# Mutating a minibinder against a Kocuria ArsR family regulator

The starting design is an 85-residue helical minibinder, modelled against an ArsR family transcriptional regulator from Kocuria.

Target sequence: MTSVGSTHAAALTRFGNALSEGVRTRILLSLREAPARPTDLAESLGVSKQVVSNQLACLRGCGLVEATREGRNTWYRLADPRLGGALGELLDLVVAVDPVCCSPEGCNCA

Starting binder: SLKEYKAALDEFIDLLEDYIKEIKKTGKYDEAALIMIWDAMDDVDEYTDSDEFWDAADKFFKSDPADIKPAKELLAAAKKLKAAL

Computed backbone of the complex, before any changes:
């Protein structure tokens, strides 16, 4: 049985915090499909390279993505392939849930 | 173009100089600045086939981000490229 003590709660909270920013979440979903360079992410997400770099710094500092130099380019990818699978499982759960109920703006979890 | 190359090189040098100054001042590196430097470094690599720059860039990427020696060597290589323009 997995402990639900302060260590596990803190780890899940840090992961939730990583997902709480829309650009950061979109970066993770993009990297789930394929590794990418910051320029590719900026173009595909319609944000500046500075915004992408700030979010990648957070993701890399949290250990969720890694950077490798391949040829003359720096590529980012999910730090662990199991993260891609886990994100997929989470998507299956949250997409099936009523967005009004589970949205911060419209969730009435009384 | 040569104009785009000069701009990429100037931006990279400015970013790297600021990065080194901050580490000398605080003993710490800024992760967002590092990522911006890597991206700017890759932009310069698109315009040059310099083995010296490539080797310094690779060493910098693989090194401890807070170690200024690889960063200073990379800066020197970049300034050498700029001087050749």
């Amino acid at each position: 049985m997995t402990s639900v003590g302060s260590t596990h709660a803190a780890a899940l909270t840090r992961f939730g915090n990583a997902l709480s920013e829309g650009v950061r979440t979109r970066i993770l979903l993009s990297l789930r499909e394929a590794p990418a360079r910051p320029t590719d992410l900026a173009e595909s997400l319609g944000v500046s390279k500075q915004v992408v770099s700030n979010q990648l710094a957070c993701l890399r500092g949290c250990g969720l993505v890694e950077a490798t130099r391949e040829g003359r380019n720096t590529w980012y990818r999910l730090a662990d392939p199991r993260l891609g699978g886990a994100l997929g499982e989470l998507l299956d759960l949250v997409v099936a849930v009523d967005p009004v109920c589970c949205s911060p703006e419209g969730c009435n979890c009384a | 173009s040569l104009k785009e190359y000069k701009a990429a090189l100037d931006e990279f040098i400015d970013l790297l100089e600021d990065y080194i100054k901050e580490i000398k001042k605080t003993g710490k590196y800024d992760e967002a600045a590092l990522i911006m430097i890597w991206d700017a470094m890759d932009d310069v690599d698109e315009y040059t086939d310099s083995d010296e720059f490539w080797d310094a860039a690779d060493k910098f990427f693989k090194s401890d981000p807070a170690d200024i020696k690889p960063a200073k060597e990379l800066l020197a290589a970049a300034k050498k490229l700029k001087a050749a323009l």

The binder's second helix supplies most of the interface. Its Ile35 rests against target Ser53, Leu56, Ala57 and Tyr76, while its acidic residues pair with target Lys49, Arg60, Arg69 and Arg72. Trp54 and Phe61 add packing from the binder's third helix.

All structures and outcomes here are computed, not measured. Each round mutates the incumbent, the best binder so far, and is compared with it.

## Round 1

With W54L, would the complex be more or less stable?

Result: About equally stable, by prediction. In the third helix, Trp54 lies against target Gly71 and Arg72, whereas leucine only grazes Arg72. The large ring seems dispensable, but the starting design remains the incumbent.

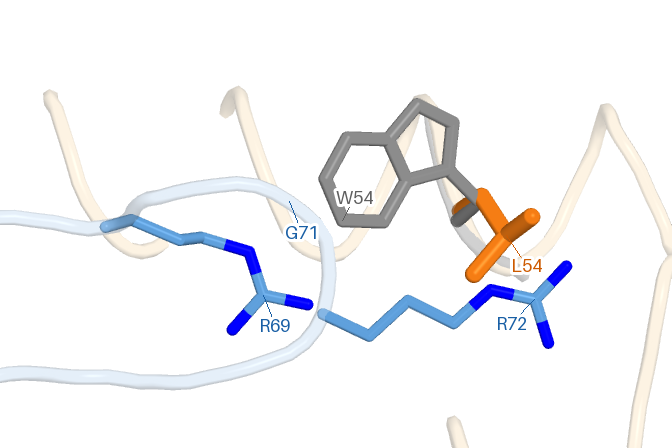
W54L near target Arg69, Gly71 and Arg72, with the old side chain gray, the new one orange and target residues blue. Only one of the repeated predictions is pictured each time, with dashes for its possible hydrogen bonds; only those that persist from model to model count as bonds in the text.

## Round 2

Does binding survive A32R and M36Q intact?

Result: No, it is predicted to weaken greatly. In the second helix, Ala32 skims target Ser53, Asn54 and Ala57, and Met36 packs against target Gln50 and Ser53. The variant has no reliable placement. Arginine may crowd the helices, or glutamine may pack less well; both are discarded.

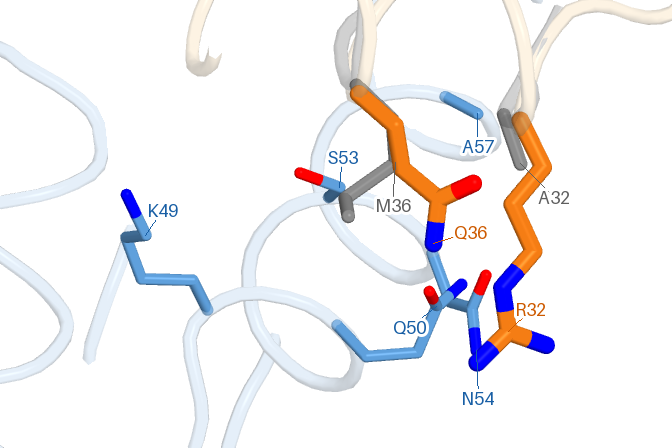
A32R and M36Q overlaid on the incumbent's pose, near target Gln50, Ser53, Asn54 and Ala57.

## Round 3

Do D42L and D45W make this a weaker binder?

Result: Yes, far weaker in the prediction. Both second-helix aspartates form salt bridges to target Arg69; Asp42 also hydrogen-bonds to target Thr74, and Asp45 pairs with target Arg72. Hydrophobic replacements cannot reproduce this network, which may explain why no convincing complex emerges. Neither is kept.

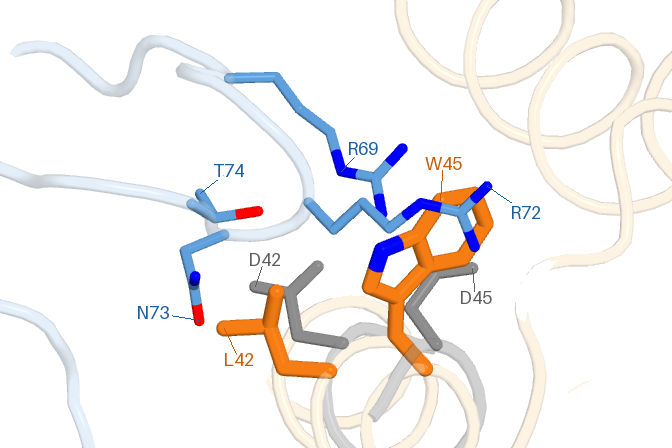
D42L and D45W overlaid on the incumbent's pose, near target Arg69, Arg72 and Thr74.

## Round 4

What happens to binding if we go with E46N?

Result: Predicted binding improves. Glu46, in the second helix, only brushes target Arg37. Asparagine instead hydrogen-bonds to target Asn73 and the backbone of target Arg72. Its shorter amide, able to donate and accept hydrogen bonds, appears to suit this turn. E46N joins the incumbent.

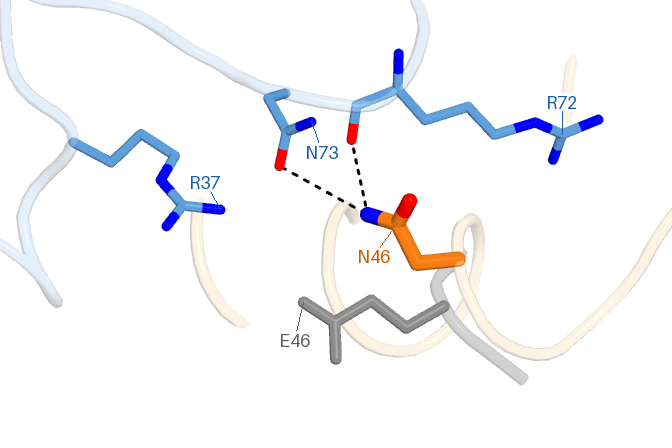
E46N near target Arg37, Arg72 and Asn73.

## Round 5

What's the verdict on D42L and F61I?

Result: Unfavourable, with much weaker predicted binding. Leucine cannot make Asp42's polar bonds, and isoleucine lacks the flat ring that Phe61 lays across target Ala67, Thr68, Arg69 and Thr74. Either loss could explain the uncertain placement, and both mutations are dropped.

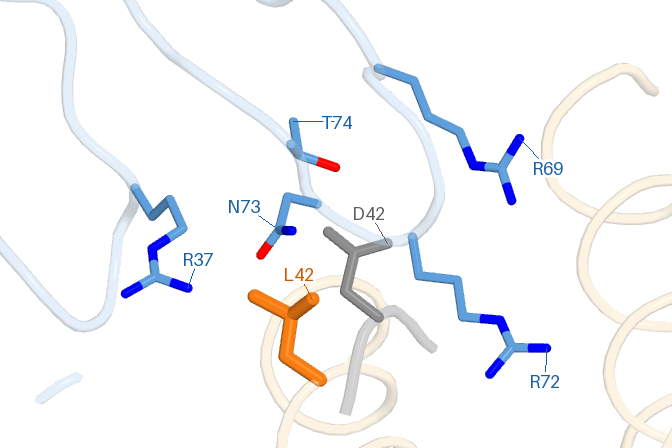
D42L near target Arg69, Asn73 and Thr74.

## Round 6

With D39S, would the complex be more or less stable?

Result: Much less stable, as modelled. Asp39, midway along the second helix, packs on target Pro38, hydrogen-bonds to target Thr39 and pairs with target Lys49. Serine keeps only the hydrogen bond, and binder Asp42 also loses its bridge to target Arg69. The charge may help seat the helix in this design, so Asp39 stays.

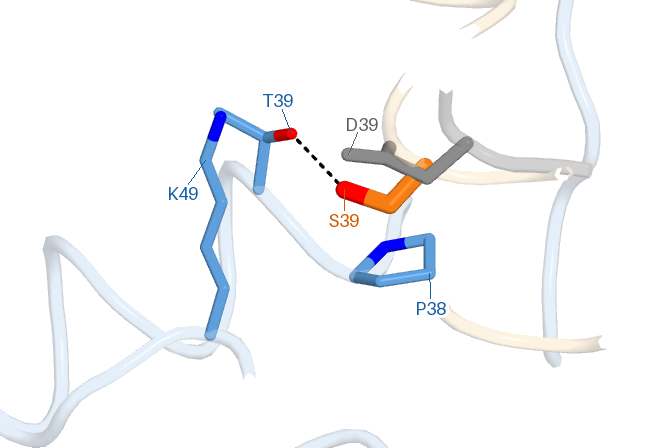
D39S near target Pro38, Thr39 and Lys49.

## Round 7

Does binding survive E31K, M41S and D49N intact?

Result: No, predicted binding falls sharply. Glu31 pairs with target Arg60, Met41 packs against target Arg69, and Asp49, in a loop, grazes target Arg72. The variant cannot be placed reliably. Lysine facing arginine suggests repulsion, though no mutation is isolated. All are discarded.

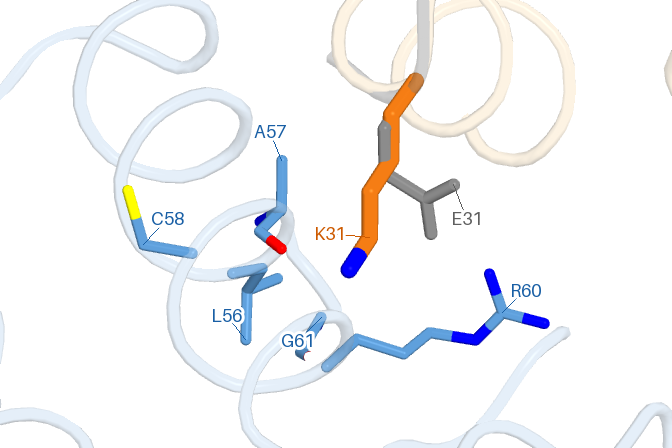
E31K overlaid on the incumbent's pose, near target Ala57 and Arg60.

## Round 8

Does D42E make this a weaker binder?

Result: Yes, it is predicted to be far weaker. Asp42 reaches target Arg69 while hydrogen-bonding to both the side chain and backbone of target Thr74. Glutamate keeps the charge, yet leaves no dependable binding mode. One extra methylene probably disrupts a tight geometry. Asp42 stays.

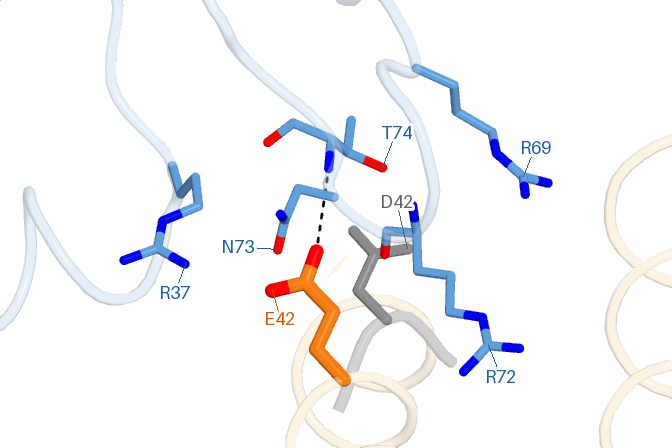
D42E near target Arg69, Asn73 and Thr74.

## Round 9

What happens to binding if we go with Y47L and K62E?

Result: It improves in the prediction. Neither position 47, in the second helix, nor 62, in the third, touches the target consistently before or after. Binder Asp58 does gain a salt bridge to target Arg69. Added negative charge may suit this basic surface, but direct contacts do not explain the gain. Both join the incumbent.

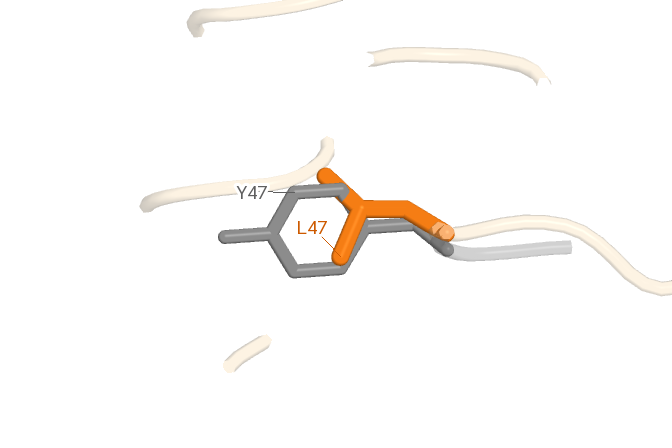
Y47L, with no target residue close enough to draw.

## Round 10

What's the verdict on M36I, A57S and F61L?

Result: Strongly unfavourable for predicted binding. Met36 packs against target Lys49, Gln50 and Ser53, binder Ala57 skims target Arg69, and Phe61 covers the strand carrying that arginine. No credible arrangement emerges, perhaps because branched side chains fit these surfaces poorly. Blame cannot be divided, and none is kept.

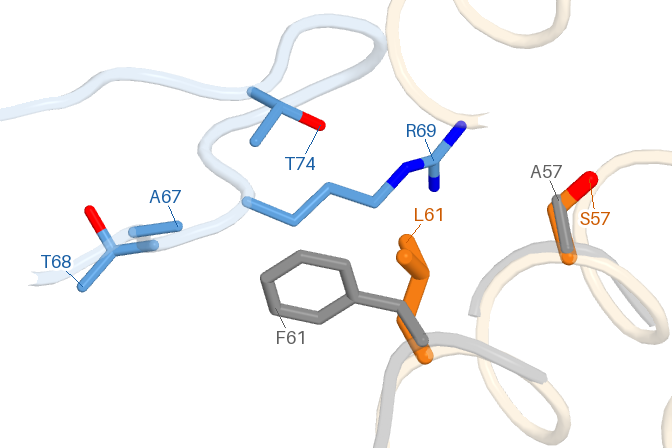
F61L and A57S overlaid on the incumbent's pose, near target Ala67, Thr68, Arg69 and Thr74.

## Round 11

With D58Q and F61T, would the complex be more or less stable?

Result: Far less stable, by prediction. These third-helix mutations remove the charge Asp58 offers target Arg69 and the ring packed beside it, leaving the placement uncertain. Both are dropped. Every Phe61 replacement so far accompanies a large loss, though always with other mutations.

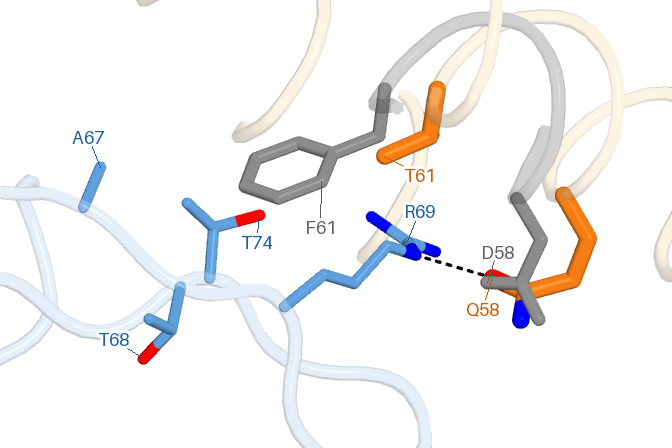
F61T and D58Q near target Thr68, Arg69 and Thr74.

## Round 12

Does binding survive E31R, D42M and W54A intact?

Result: No, modelled binding weakens greatly. Arginine brings positive charge to a position facing target Arg60, methionine cannot make Asp42's polar bonds, and alanine offers target Arg72 little packing surface. Any could contribute to the lack of a reliable complex. The incumbent stands.

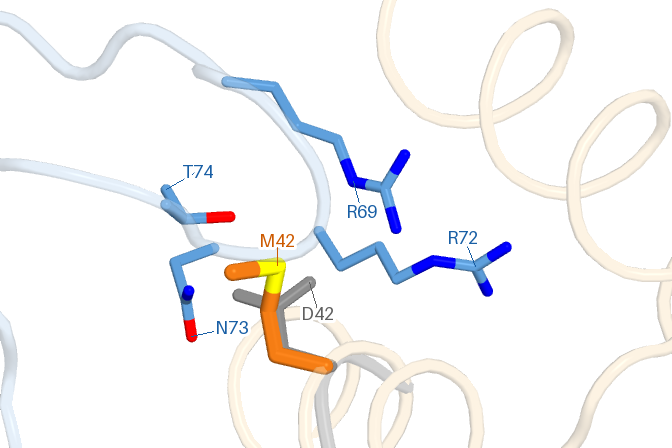
D42M overlaid on the incumbent's pose, near target Arg69, Asn73 and Thr74.

## Round 13

Do E31D, D39E and A57V make this a weaker binder?

Result: Yes, much weaker as computed. The acids facing target Arg60 and Lys49 keep their charges but change length, while valine adds bulk near target Arg69. Altered reach or crowding may be responsible, but without a trustworthy structure the cause stays open. The combination is discarded.

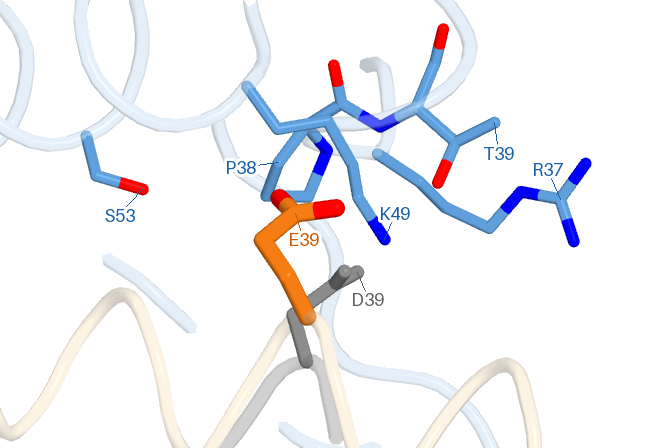
D39E overlaid on the incumbent's pose, near target Pro38, Thr39 and Lys49.

## Round 14

What happens to binding if we go with D42S, D45G and W54F?

Result: Predicted binding gets weaker. Ser42 hydrogen-bonds to the backbone of target Arg72 and Thr74, Gly45 keeps a backbone bond to Arg72, and Phe54 still packs against it. However, both aspartates' salt bridges vanish. Small residues seem to preserve the placement while giving up attraction. None is kept.

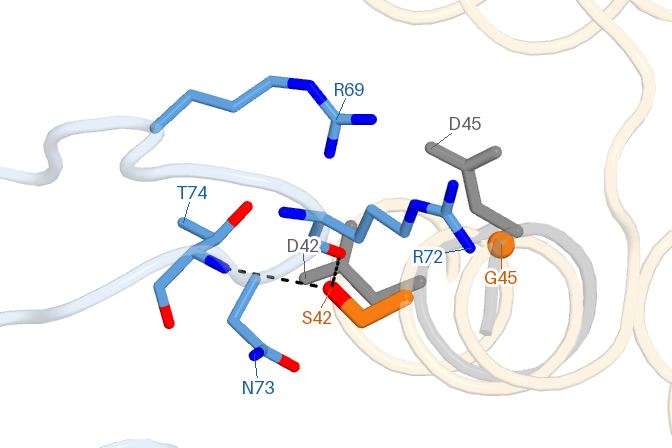
D42S and D45G near target Arg69, Arg72, Asn73 and Thr74.

## Round 15

What's the verdict on E31D, D45S and L74V?

Result: Favourable: predicted binding improves. Asp31 keeps the bridge to target Arg60. Ser45 trades its predecessor's salt bridges for a hydrogen bond to target Arg69 and still packs on target Arg72. Position 74, in the binder's fourth helix, makes no lasting contact either way.

Binder Asp39 gains a salt bridge and a backbone hydrogen bond to target Arg37, suggesting a subtle reseating. No single mutation can take credit, though E31D alone seems unlikely to explain round 13. All three join the incumbent.

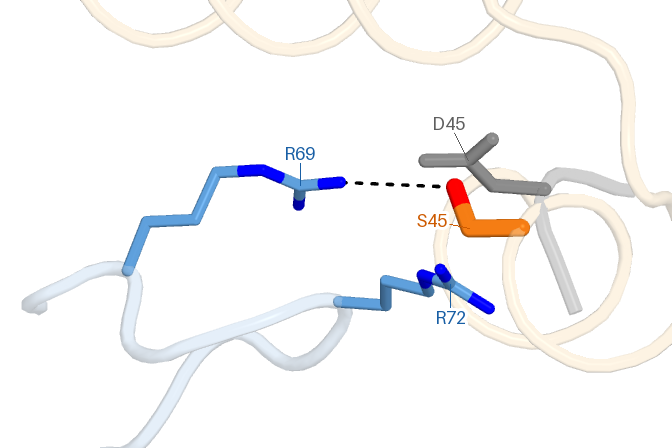
D45S near target Arg69 and Arg72.

## Round 16

With W54L in this incumbent, would the complex be more or less stable?

Result: About equally stable in the model. Leucine packs against target Arg72 as tryptophan does, again suggesting that a smaller hydrophobic side chain suffices. With no clear gain, Trp54 stays.

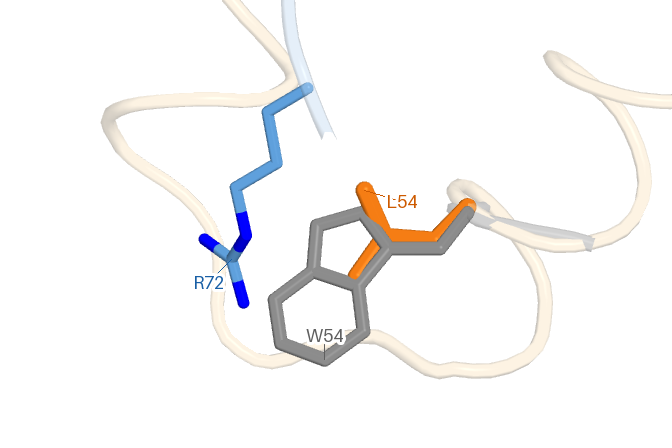
W54L beside target Arg72.

## Round 17

Does binding survive K25R and D39S intact?

Result: Yes, predicted binding is roughly unchanged. Position 25, in the first helix, has no consistent target contact before or after. Ser39 replaces aspartate's bridges to target Arg37 and Lys49 with a hydrogen bond to Lys49. The contrast with round 6 suggests that the intervening mutations, or K25R, make this charge less necessary. Neither mutation is adopted.

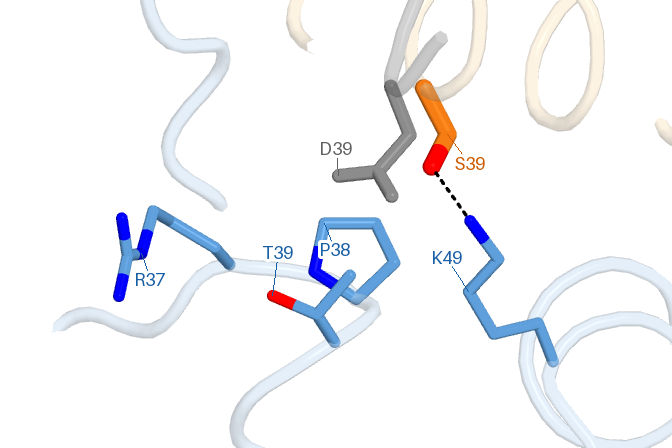
D39S near target Arg37, Pro38, Thr39 and Lys49.

## What this target wants

The best design comes from round 15 and carries E31D, D45S, E46N, Y47L, K62E and L74V. It is predicted to bind far better than the start, with a confidently modelled interface.

Final binder: SLKEYKAALDEFIDLLEDYIKEIKKTGKYDDAALIMIWDAMDDVSNLTDSDEFWDAADKFFESDPADIKPAKEVLAAAKKLKAAL

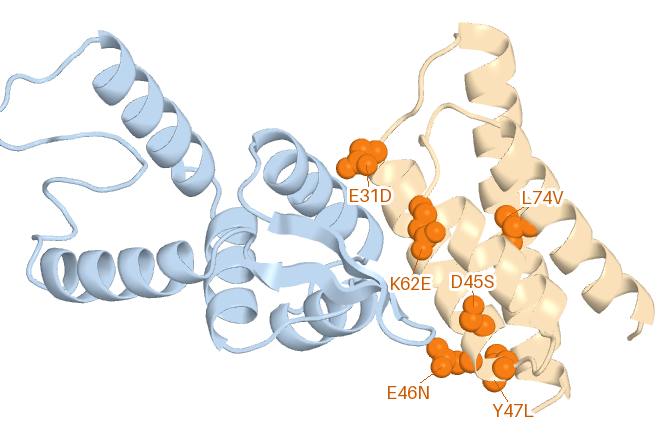
The final complex, with the target pale blue, the binder pale orange and side chains differing from the start as orange spheres.

The predictions favour an acidic second helix against this arginine-rich surface. The clearest preference is for binder Asp42, linking target Arg69 and Thr74, where even glutamate fares badly. Binder position 46 favours asparagine, which reaches target Asn73. Position 31 accommodates either acid opposite target Arg60, and Asp58 gives target Arg69 another partner. Aspartate is the safer choice at 39, where serine's effect depends on context.

Binder Ile35, Met36, Trp38 and Phe61 provide packing, although Ile35 and Trp38 are untested and the others are never changed alone. Position 54 tolerates leucine, and 45 accepts serine.

The predictions argue against longer or hydrophobic side chains at binder position 42 and, on evidence from combined mutations only, against positive charge at 31 or 32 and losing the ring at 61.